# Stepwise mutation of a minibinder against a dUTP nucleotidohydrolase

The target was deoxyuridine 5'-triphosphate nucleotidohydrolase from Methanocaldococcus jannaschii.

Target sequence: IIGANTSKNFFDNLEEEQIQQCGIDLRVWKIFKIEGEGVIDFSNEKRKLPNYIEIFNSEKDEHIKLDRGVYIVKVADYIKIPENVAGFAYPRSSLLRMGATLYSAVHDPGYEGRPEYLMQVFNPITIYKYARIAQIVFVECRDVKGVYEGIYKGR

Starting binder sequence: GVEEDQEYFMEEMQAMQEMMAQYMSEEDMEQIMQLMGGHLADGGLSVEDFMSGEGMTEEDRAMFLLIFANFFQFVKHVVAFYKRQQEEQH

Structure prediction before any mutation:
């Protein structure tokens, strides 16, 4: 795992509280409610995304109370992952203990952007602007078996 | 009960460590264990308290196991990434 003193450099503007020992906490920016029917198929020819209705924006709103349901959360943190690094995000355990979770994704090497996660709320929760809701950790690509590099690798 | 929860956790922990050992160094595994400790602490929980059986309610133990299961899924993703990298270089 790449230490946070190094991985903080994959981000533009972190607050000190976001920098943990082995990972970076991610802040909420926008929250959407899903509205309408999605369609998913094999070929993506019939694929149709539902509507996202913005219900919260950290730039405009102080907080929001979310009732039981599903939401899309977009984080404020802009991430630029190096080509030899992958990112792995998971919900903070504080969020889990409050009765909500995030369904994280693996962020491939070279990913650039502000991640979006599905949030599931089982028990009502109040979320303040820029709340830390997830942590991301970063892992380097490793040399495979039989690569000579390991013998002569200087570091 | 307490003993059953502890036995379940120890079995799952061993399974996680065995899976990691196929693709990760001892140093990487130690970092994962440290990360697990921090993740539990963010929820107000610890392996020490869970294994002692003292000061934890039934709800606290259930929450511990839920948080650990979530963390184990994260570890599975990391291991799958290393496995895929090895396969792509062949």
């Amino acid at each position: 795992i790449i230490g946070a003193n190094t991985s903080k450099n994959f981000f533009d503007n972190l607050e000190e509280e976001q920098i943990q020992q082995c990972g970076i906490d991610l802040r909420v920016w926008k929250i959407f409610k899903i509205e309408g029917e999605g369609v998913i198929d094999f070929s993506n020819e019939k694929r149709k995304l539902p509507n996202y209705i913005e219900i919260f924006n950290s730039e405009k709103d102080e907080h929001i109370k979310l009732d039981r349901g599903v939401y899309i959360v977009k984080v404020a943190d802009y991430i630029k992952i190096p080509e030899n690094v992958a990112g792995f995000a998971y919900p903070r355990s504080s969020l889990l203990r409050m009765g909500a979770t995030l369904y994280s994704a693996v962020h491939d090497p070279g990913y650039e952007g502000r991640p979006e996660y599905l949030m599931q709320v089982f028990n009502p929760i109040t979320i303040y602007k820029y709340a830390r809701i997830a942590q991301i950790v970063f892992v380097e690509c490793r040399d495979v078996k039989g690569v000579y590099e390991g013998i002569y690798k200087g570091r | 009960g307490v003993e059953e929860d502890q036995e379940y956790f120890m079995e799952e922990m061993q399974a996680m460590q065995e899976m990691m050992a196929q693709y990760m160094s001892e140093e990487d595994m130690e970092q994962i264990m440290q990360l697990m400790g921090g993740h539990l602490a963010d929820g107000g929980l610890s392996v020490e308290d869970f294994m002692s059986g003292e000061g934890m309610t039934e709800e606290d133990r259930a929450m511990f196991l839920l948080i650990f299961a979530n963390f184990f899924q994260f570890v599975k993703h990391v291991v799958a990434f290393y496995k895929r990298q090895q396969e792509e270089q062949h």

All structures and binding outcomes described here were computed, and none was measured.

## Step 1. Positions 74 and 89

The starting binder, the first template, was mutated from F to Y at position 74 and Q to M at position 89. F74 had rested against target F88, Y90 and V137, while Q89 grazed target R142, V144 and V147. Predicted affinity fell. The variant could not be placed reliably on the target. A hydroxyl may suit that hydrophobic patch poorly, but the mutations were not separated.

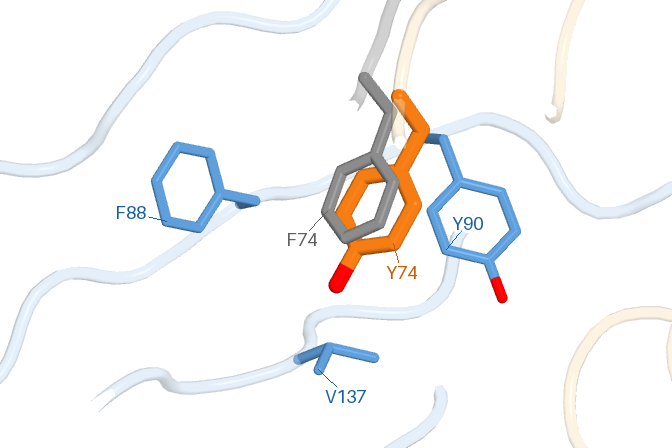
F to Y at position 74 near target F88, Y90 and V137, with the old side chain gray, the new one orange and target residues blue. The close-ups each come from a single predicted structure, whose polar contacts are dashed; a bond that most other predictions lack is treated as absent in the text.

## Step 2. Positions 43, 44 and 77

The mutations were G to H at position 43, G to E at position 44 and H to M at position 77. The G43 backbone had hydrogen-bonded to target S93 and R97, G44 had brushed target R97, and H77 had contacted target F88. The calculation disfavored the combination. No dependable binding mode emerged, possibly because larger side chains crowded a close backbone approach.

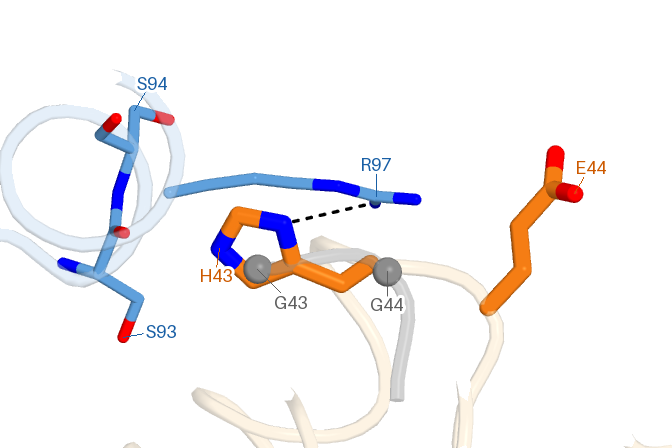
G to H at position 43 and G to E at position 44, with target S93, S94 and R97.

## Step 3. Position 42

The only mutation was D to E at position 42. The aspartate had formed a salt bridge with target R92 and hydrogen bonds with target S93 and S94. Predicted affinity was essentially unchanged, and the template was kept. Glutamate preserved the salt bridge and bonding to S93, but lost the bonds to S94 and approached the like-charged target D25. The conserved charge pair probably made the exchange tolerable.

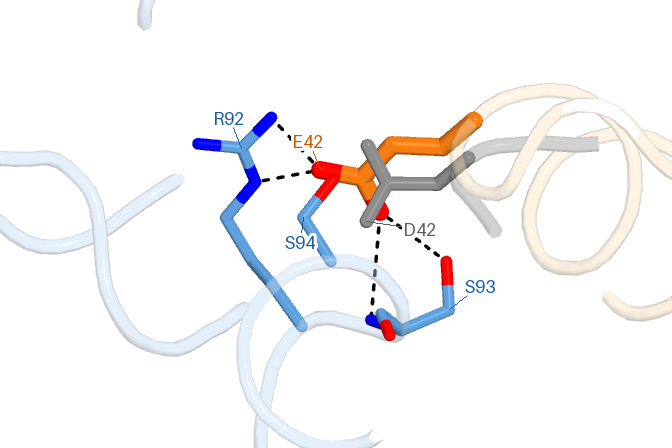
D to E at position 42, with target R92, S93 and S94.

## Step 4. Positions 34, 63 and 81

This step combined Q to S at position 34, M to Q at position 63 and F to Y at position 81. Q34 had hydrogen-bonded to target Q21, M63 had lain against target R97, and F81 had covered target A86, F88, V139 and C141. The variant came out behind in the prediction. Its placement was uncertain, so contacts gave no explanation, although added polarity at two packing positions may have contributed.

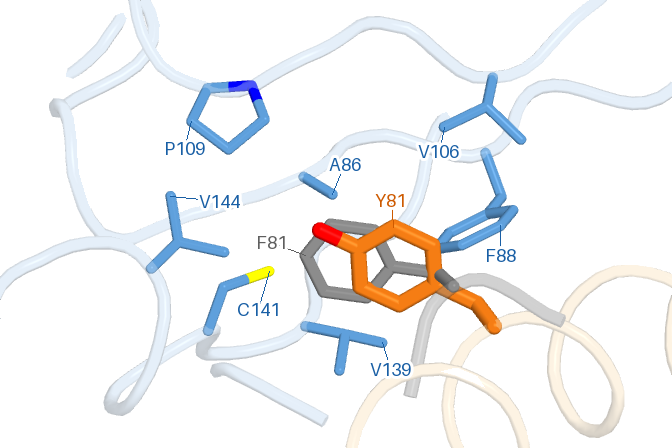
F to Y at position 81, with target residues including A86, F88, V139 and C141.

## Step 5. Position 39

The binder was mutated from H to Y at position 39, in its second helix. Histidine had sat against target Y90, R92 and S93, with its backbone hydrogen-bonded to S93. The modelled interface improved, and the variant became the template. Tyrosine kept those contacts and added a hydrogen bond to the backbone of target P91, probably because its hydroxyl reached farther than the histidine ring.

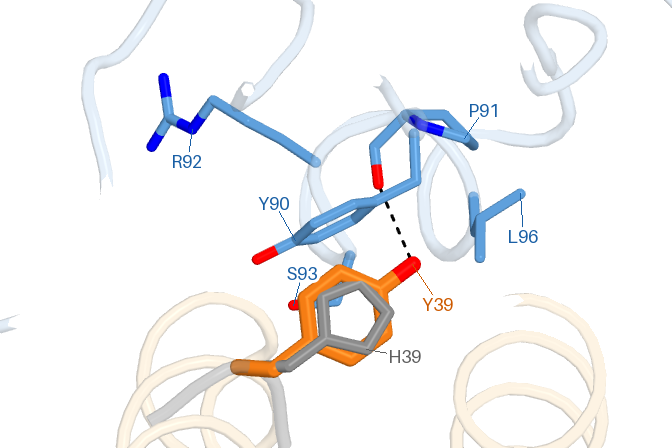
H to Y at position 39, with target Y90, P91, R92 and S93.

## Step 6. Positions 43, 70 and 89

The mutations were G to K at position 43, N to Y at position 70 and Q to N at position 89. The G43 backbone had bonded to target S93 and R97, N70 had touched target L96, and Q89 had touched target D143. Predicted affinity fell sharply. No credible complex was obtained. Lysine and tyrosine may have been too bulky for their sites, though neither was tested alone.

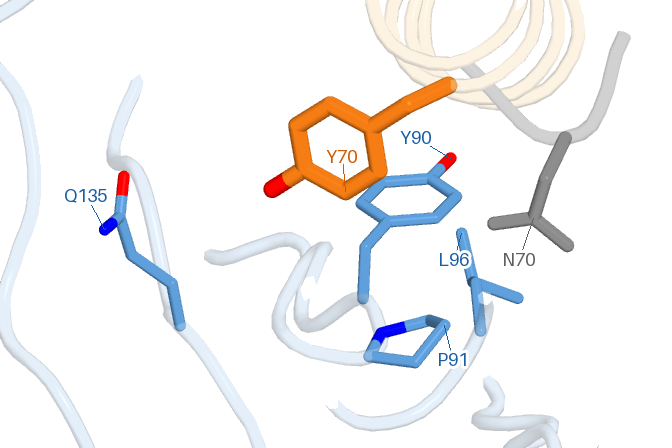
N to Y at position 70, with target Y90, P91, L96 and Q135.

## Step 7. Positions 32, 40 and 74

This step introduced I to M at position 32, L to F at position 40 and F to H at position 74. I32 had contacted target I1, L40 had grazed target S93, and F74 had spanned target F88, Y90 and V137. The modelled interface deteriorated. M32 and F40 made only marginal contact. H74 kept target Y90 and hydrogen-bonded to target S104, but lost target F88 and V137, suggesting that a polar bond did not repay the lost hydrophobic packing.

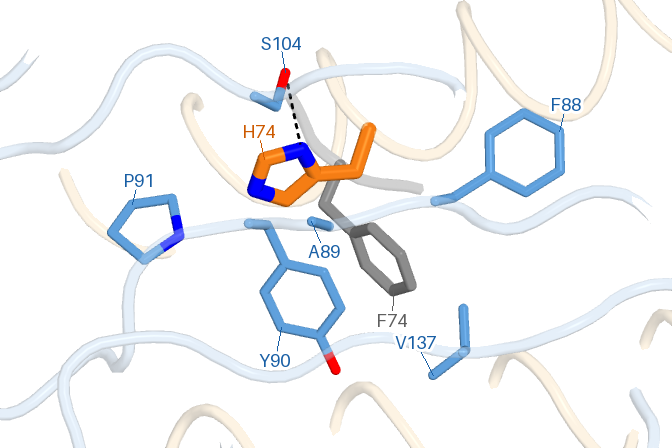
F to H at position 74, with target F88, Y90, S104 and V137.

## Step 8. Positions 24, 39 and 67

The mutations were M to E at position 24, Y to I at position 39 and I to Q at position 67. M24, in a loop, had made no consistent contact. Y39 had engaged target Y90 through S93, and I67 had leaned on target S93 and L96. The calculation strongly disfavored the variant. Its position on the target was unresolved; losing the aromatic ring at 39, the nonpolar side chain at 67, or both could have been responsible.

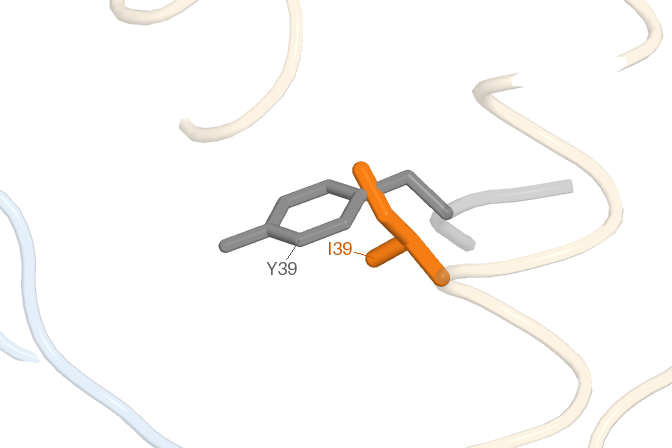
Y to I at position 39, with the old binder overlaid on the new pose and no target residue near enough to draw.

## Step 9. Positions 42, 77 and 82

The template received D to E at position 42, H to Q at position 77 and Y to L at position 82. D42 had bonded to target R92, S93 and S94, H77 had contacted target F88, and Y82 had contacted target V139 and R142. Predicted affinity rose, and all three mutations were carried forward. E42 kept the salt bridge and added packing against target R92 and S94. Q77 still met target F88, while L82 only skimmed target V139, which binder V78 now reached. The longer acid may have fitted the target loop better, but its share was not isolated here.

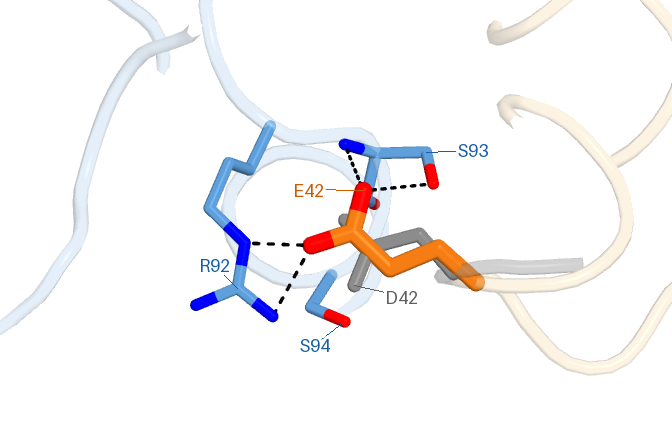
D to E at position 42, with target R92, S93 and S94.

## Step 10. Positions 43 and 66

This step paired G to A at position 43 with L to M at position 66. G43 had bonded to target S93 and R97 through its backbone, and L66 had lacked a stable contact. The pair came out ahead in the prediction and entered the template. A43 retained the hydrogen bonds while settling against both residues, and M66 reached target L96. A methyl group plausibly fitted where histidine and lysine had not, and alanine also favors helices, but either mutation could have supplied the gain.

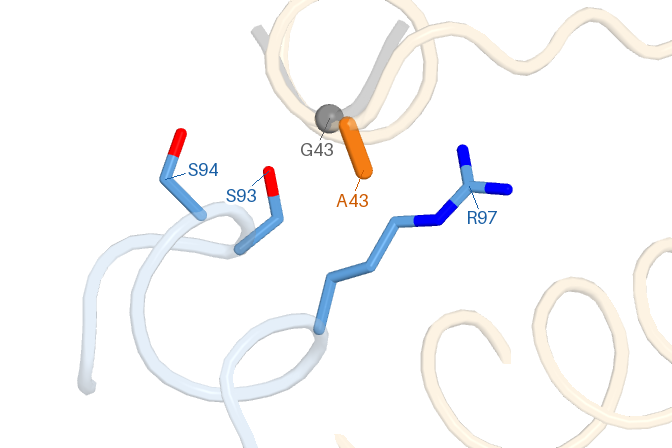
G to A at position 43, with target S93, S94 and R97.

## Step 11. Positions 39 and 42

The mutations Y to H at position 39 and E to D at position 42 restored two starting residues. Y39 had engaged target Y90 through S93, and E42 target R92 through S94. Predicted affinity decreased markedly. H39 lacked the bond to the target P91 backbone, and D42 kept the salt bridge but no longer packed against target R92 and S94. Both losses probably loosened the hold on this segment.

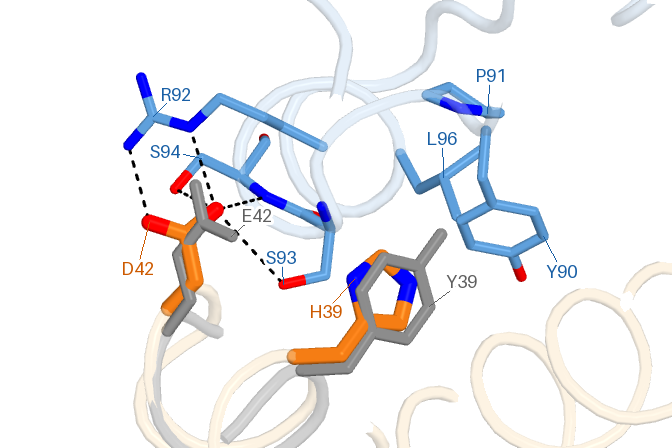
Y to H at position 39 and E to D at position 42, with target Y90 through S94.

## Step 12. Position 31

The mutation was Q to K at position 31, where glutamine had hydrogen-bonded to the backbone of target I1. The calculation showed no clear preference, so the template stood. Lysine kept the bond and added packing against target I1 and C22. Contacts lost by binder Q77 and Q85 may have offset that addition.

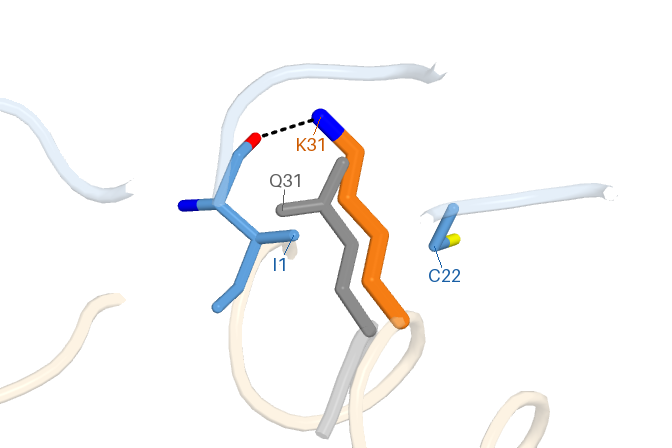
Q to K at position 31, with target I1 and C22.

## Step 13. Positions 11, 23 and 74

This step combined E to A at position 11, Y to E at position 23 and F to L at position 74. E11 had lacked a regular partner, the Y23 backbone had bonded to target R142, and F74 had covered target F88, Y90 and V137. Predicted affinity held about level, and the mutations were not retained. A11 remained unengaged, and E23 only brushed target R142. L74 kept target F88 and Y90 while binder L35 took up target V137, suggesting that hydrophobicity mattered more than aromaticity at position 74.

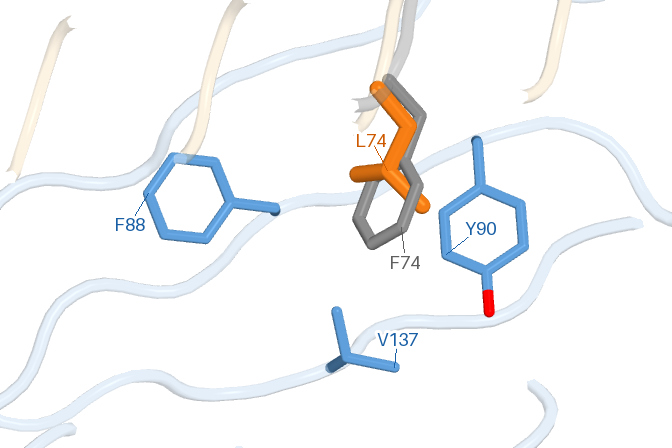
F to L at position 74, with target F88, Y90 and V137.

## Step 14. Position 28

The binder was mutated from D to W at position 28, where aspartate had scarcely reached target I1. The variant came out about even with the template, which was kept. Tryptophan lay against target V139, but binder Q77 lost target F88 and V106, so packing seemed to be redistributed with little net benefit.

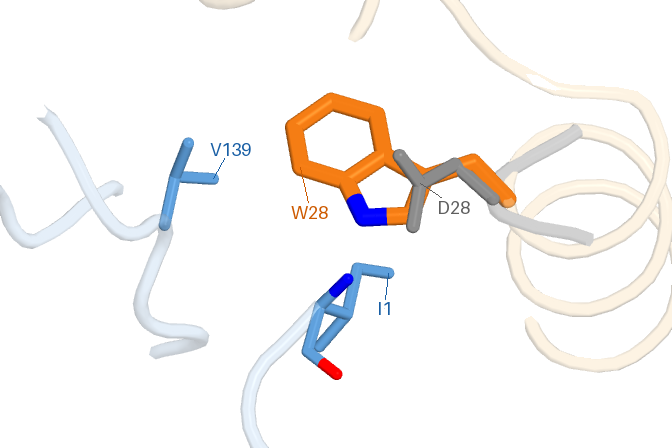
D to W at position 28, with target I1 and V139.

## Step 15. Position 90

The mutation H to I at position 90 altered the binder's C-terminal residue, which had made no persistent contact. The modelled interface neither improved nor deteriorated appreciably, leaving the template in place. Isoleucine met target Y148, while binder E42 lost its hydrogen bonds to target S94. A contact from a presumably mobile chain end may have been worth little.

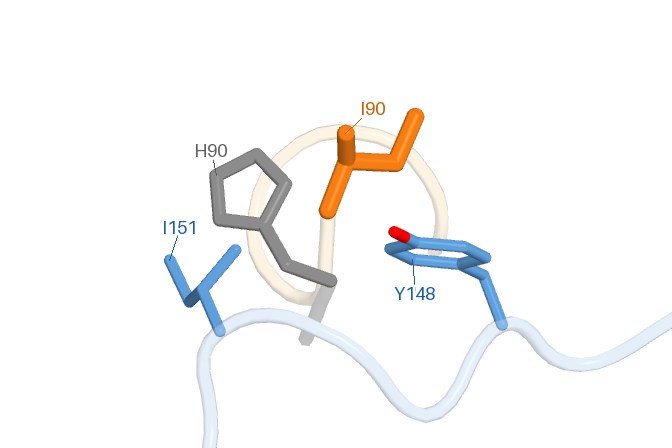
H to I at position 90, with target Y148 and I151.

## Step 16. Positions 66, 70 and 81

The binder's fourth helix received M to I at position 66, N to M at position 70 and F to V at position 81. M66 had touched target L96, N70 target P91 and L96, and F81 target A86, F88 and C141. Predicted affinity decreased. M70 kept the asparagine's partners, but I66 lost its contact and V81 retained only target F88. The shorter, branched side chains at 66 and 81 probably lacked the necessary reach.

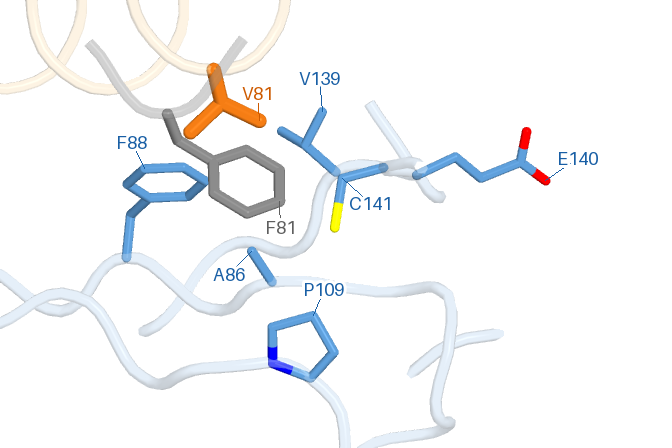
F to V at position 81, with target residues including A86, F88 and C141.

## Step 17. Position 42

The mutation E to D at position 42 was made alone. Glutamate had paired with target R92, packed against it and target S94, and hydrogen-bonded to target S93 and S94. The variant came out slightly behind in the prediction. Aspartate kept the salt bridge and bonding to S94, but lost the packing and the bond to S93. Together with step 3, this suggested a small, context-dependent advantage for glutamate, and implied that the large drop in step 11 owed much to position 39.

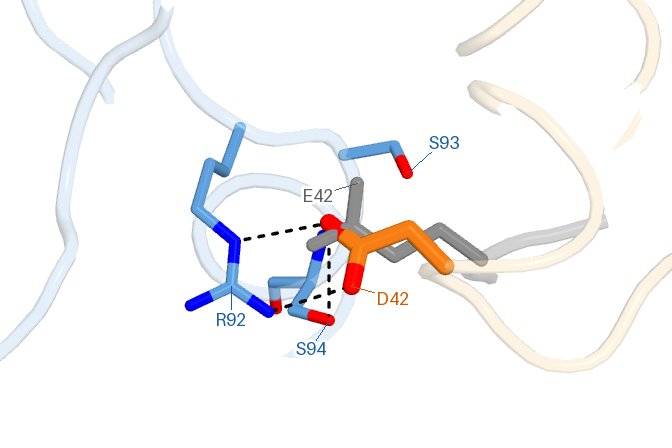
E to D at position 42, with target R92, S93 and S94.

## Step 18. Position 39

The mutation was Y to Q at position 39. Tyrosine had rested on target Y90, R92 and S93 and bonded to the target P91 backbone. The modelled interface deteriorated greatly. Glutamine still contacted target Y90 and S93 and bonded to the S93 backbone, but lost target P91 and R92. Binder A43 also let go of target S93, suggesting that the tyrosine had helped seat the neighboring part of the helix.

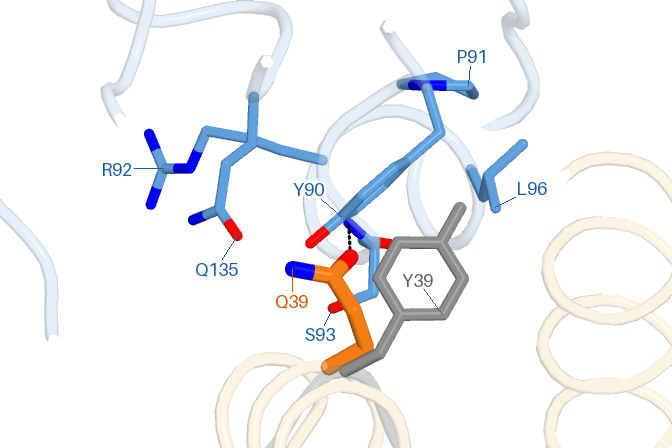
Y to Q at position 39, with target Y90, P91, R92 and S93.

## Resulting design and target preferences

The best design was the template established in step 10. It carried H to Y at position 39, D to E at position 42, G to A at position 43, L to M at position 66, H to Q at position 77 and Y to L at position 82. It came out far ahead of the starting binder in the prediction, and its interface was modelled with moderate confidence.

Final binder sequence: GVEEDQEYFMEEMQAMQEMMAQYMSEEDMEQIMQLMGGYLAEAGLSVEDFMSGEGMTEEDRAMFLMIFANFFQFVKQVVAFLKRQQEEQH

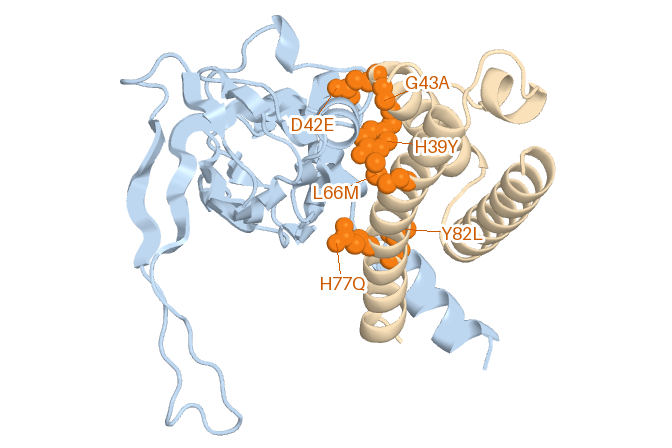
The final complex, with the target pale blue, the binder pale orange and side chains that differ from the start as orange spheres.

The predictions favored a binder that held the target's Y90 to R97 segment with its second helix. Tyrosine at position 39 had the clearest support, supplying both a ring for packing and a hydrogen bond to the target P91 backbone. Position 42 suited an acid facing target R92, with glutamate at most slightly preferred, and position 43 suited a small residue beside target S93 and R97.

On the fourth helix, favored designs placed hydrophobic side chains around target F88, with phenylalanine or leucine at 74 and phenylalanine at 81. Binder M66, I67 and N70 covered target L96, while binder D60 and M63 engaged target R97.

The calculation disfavored replacing binder Y39. It also disfavored variants with bulky residues at 43, polar rings at 74, or tyrosine or valine at 81, although that evidence came only from combined mutations. Extra peripheral contacts from positions 28, 31 and 90 brought no clear predicted gain.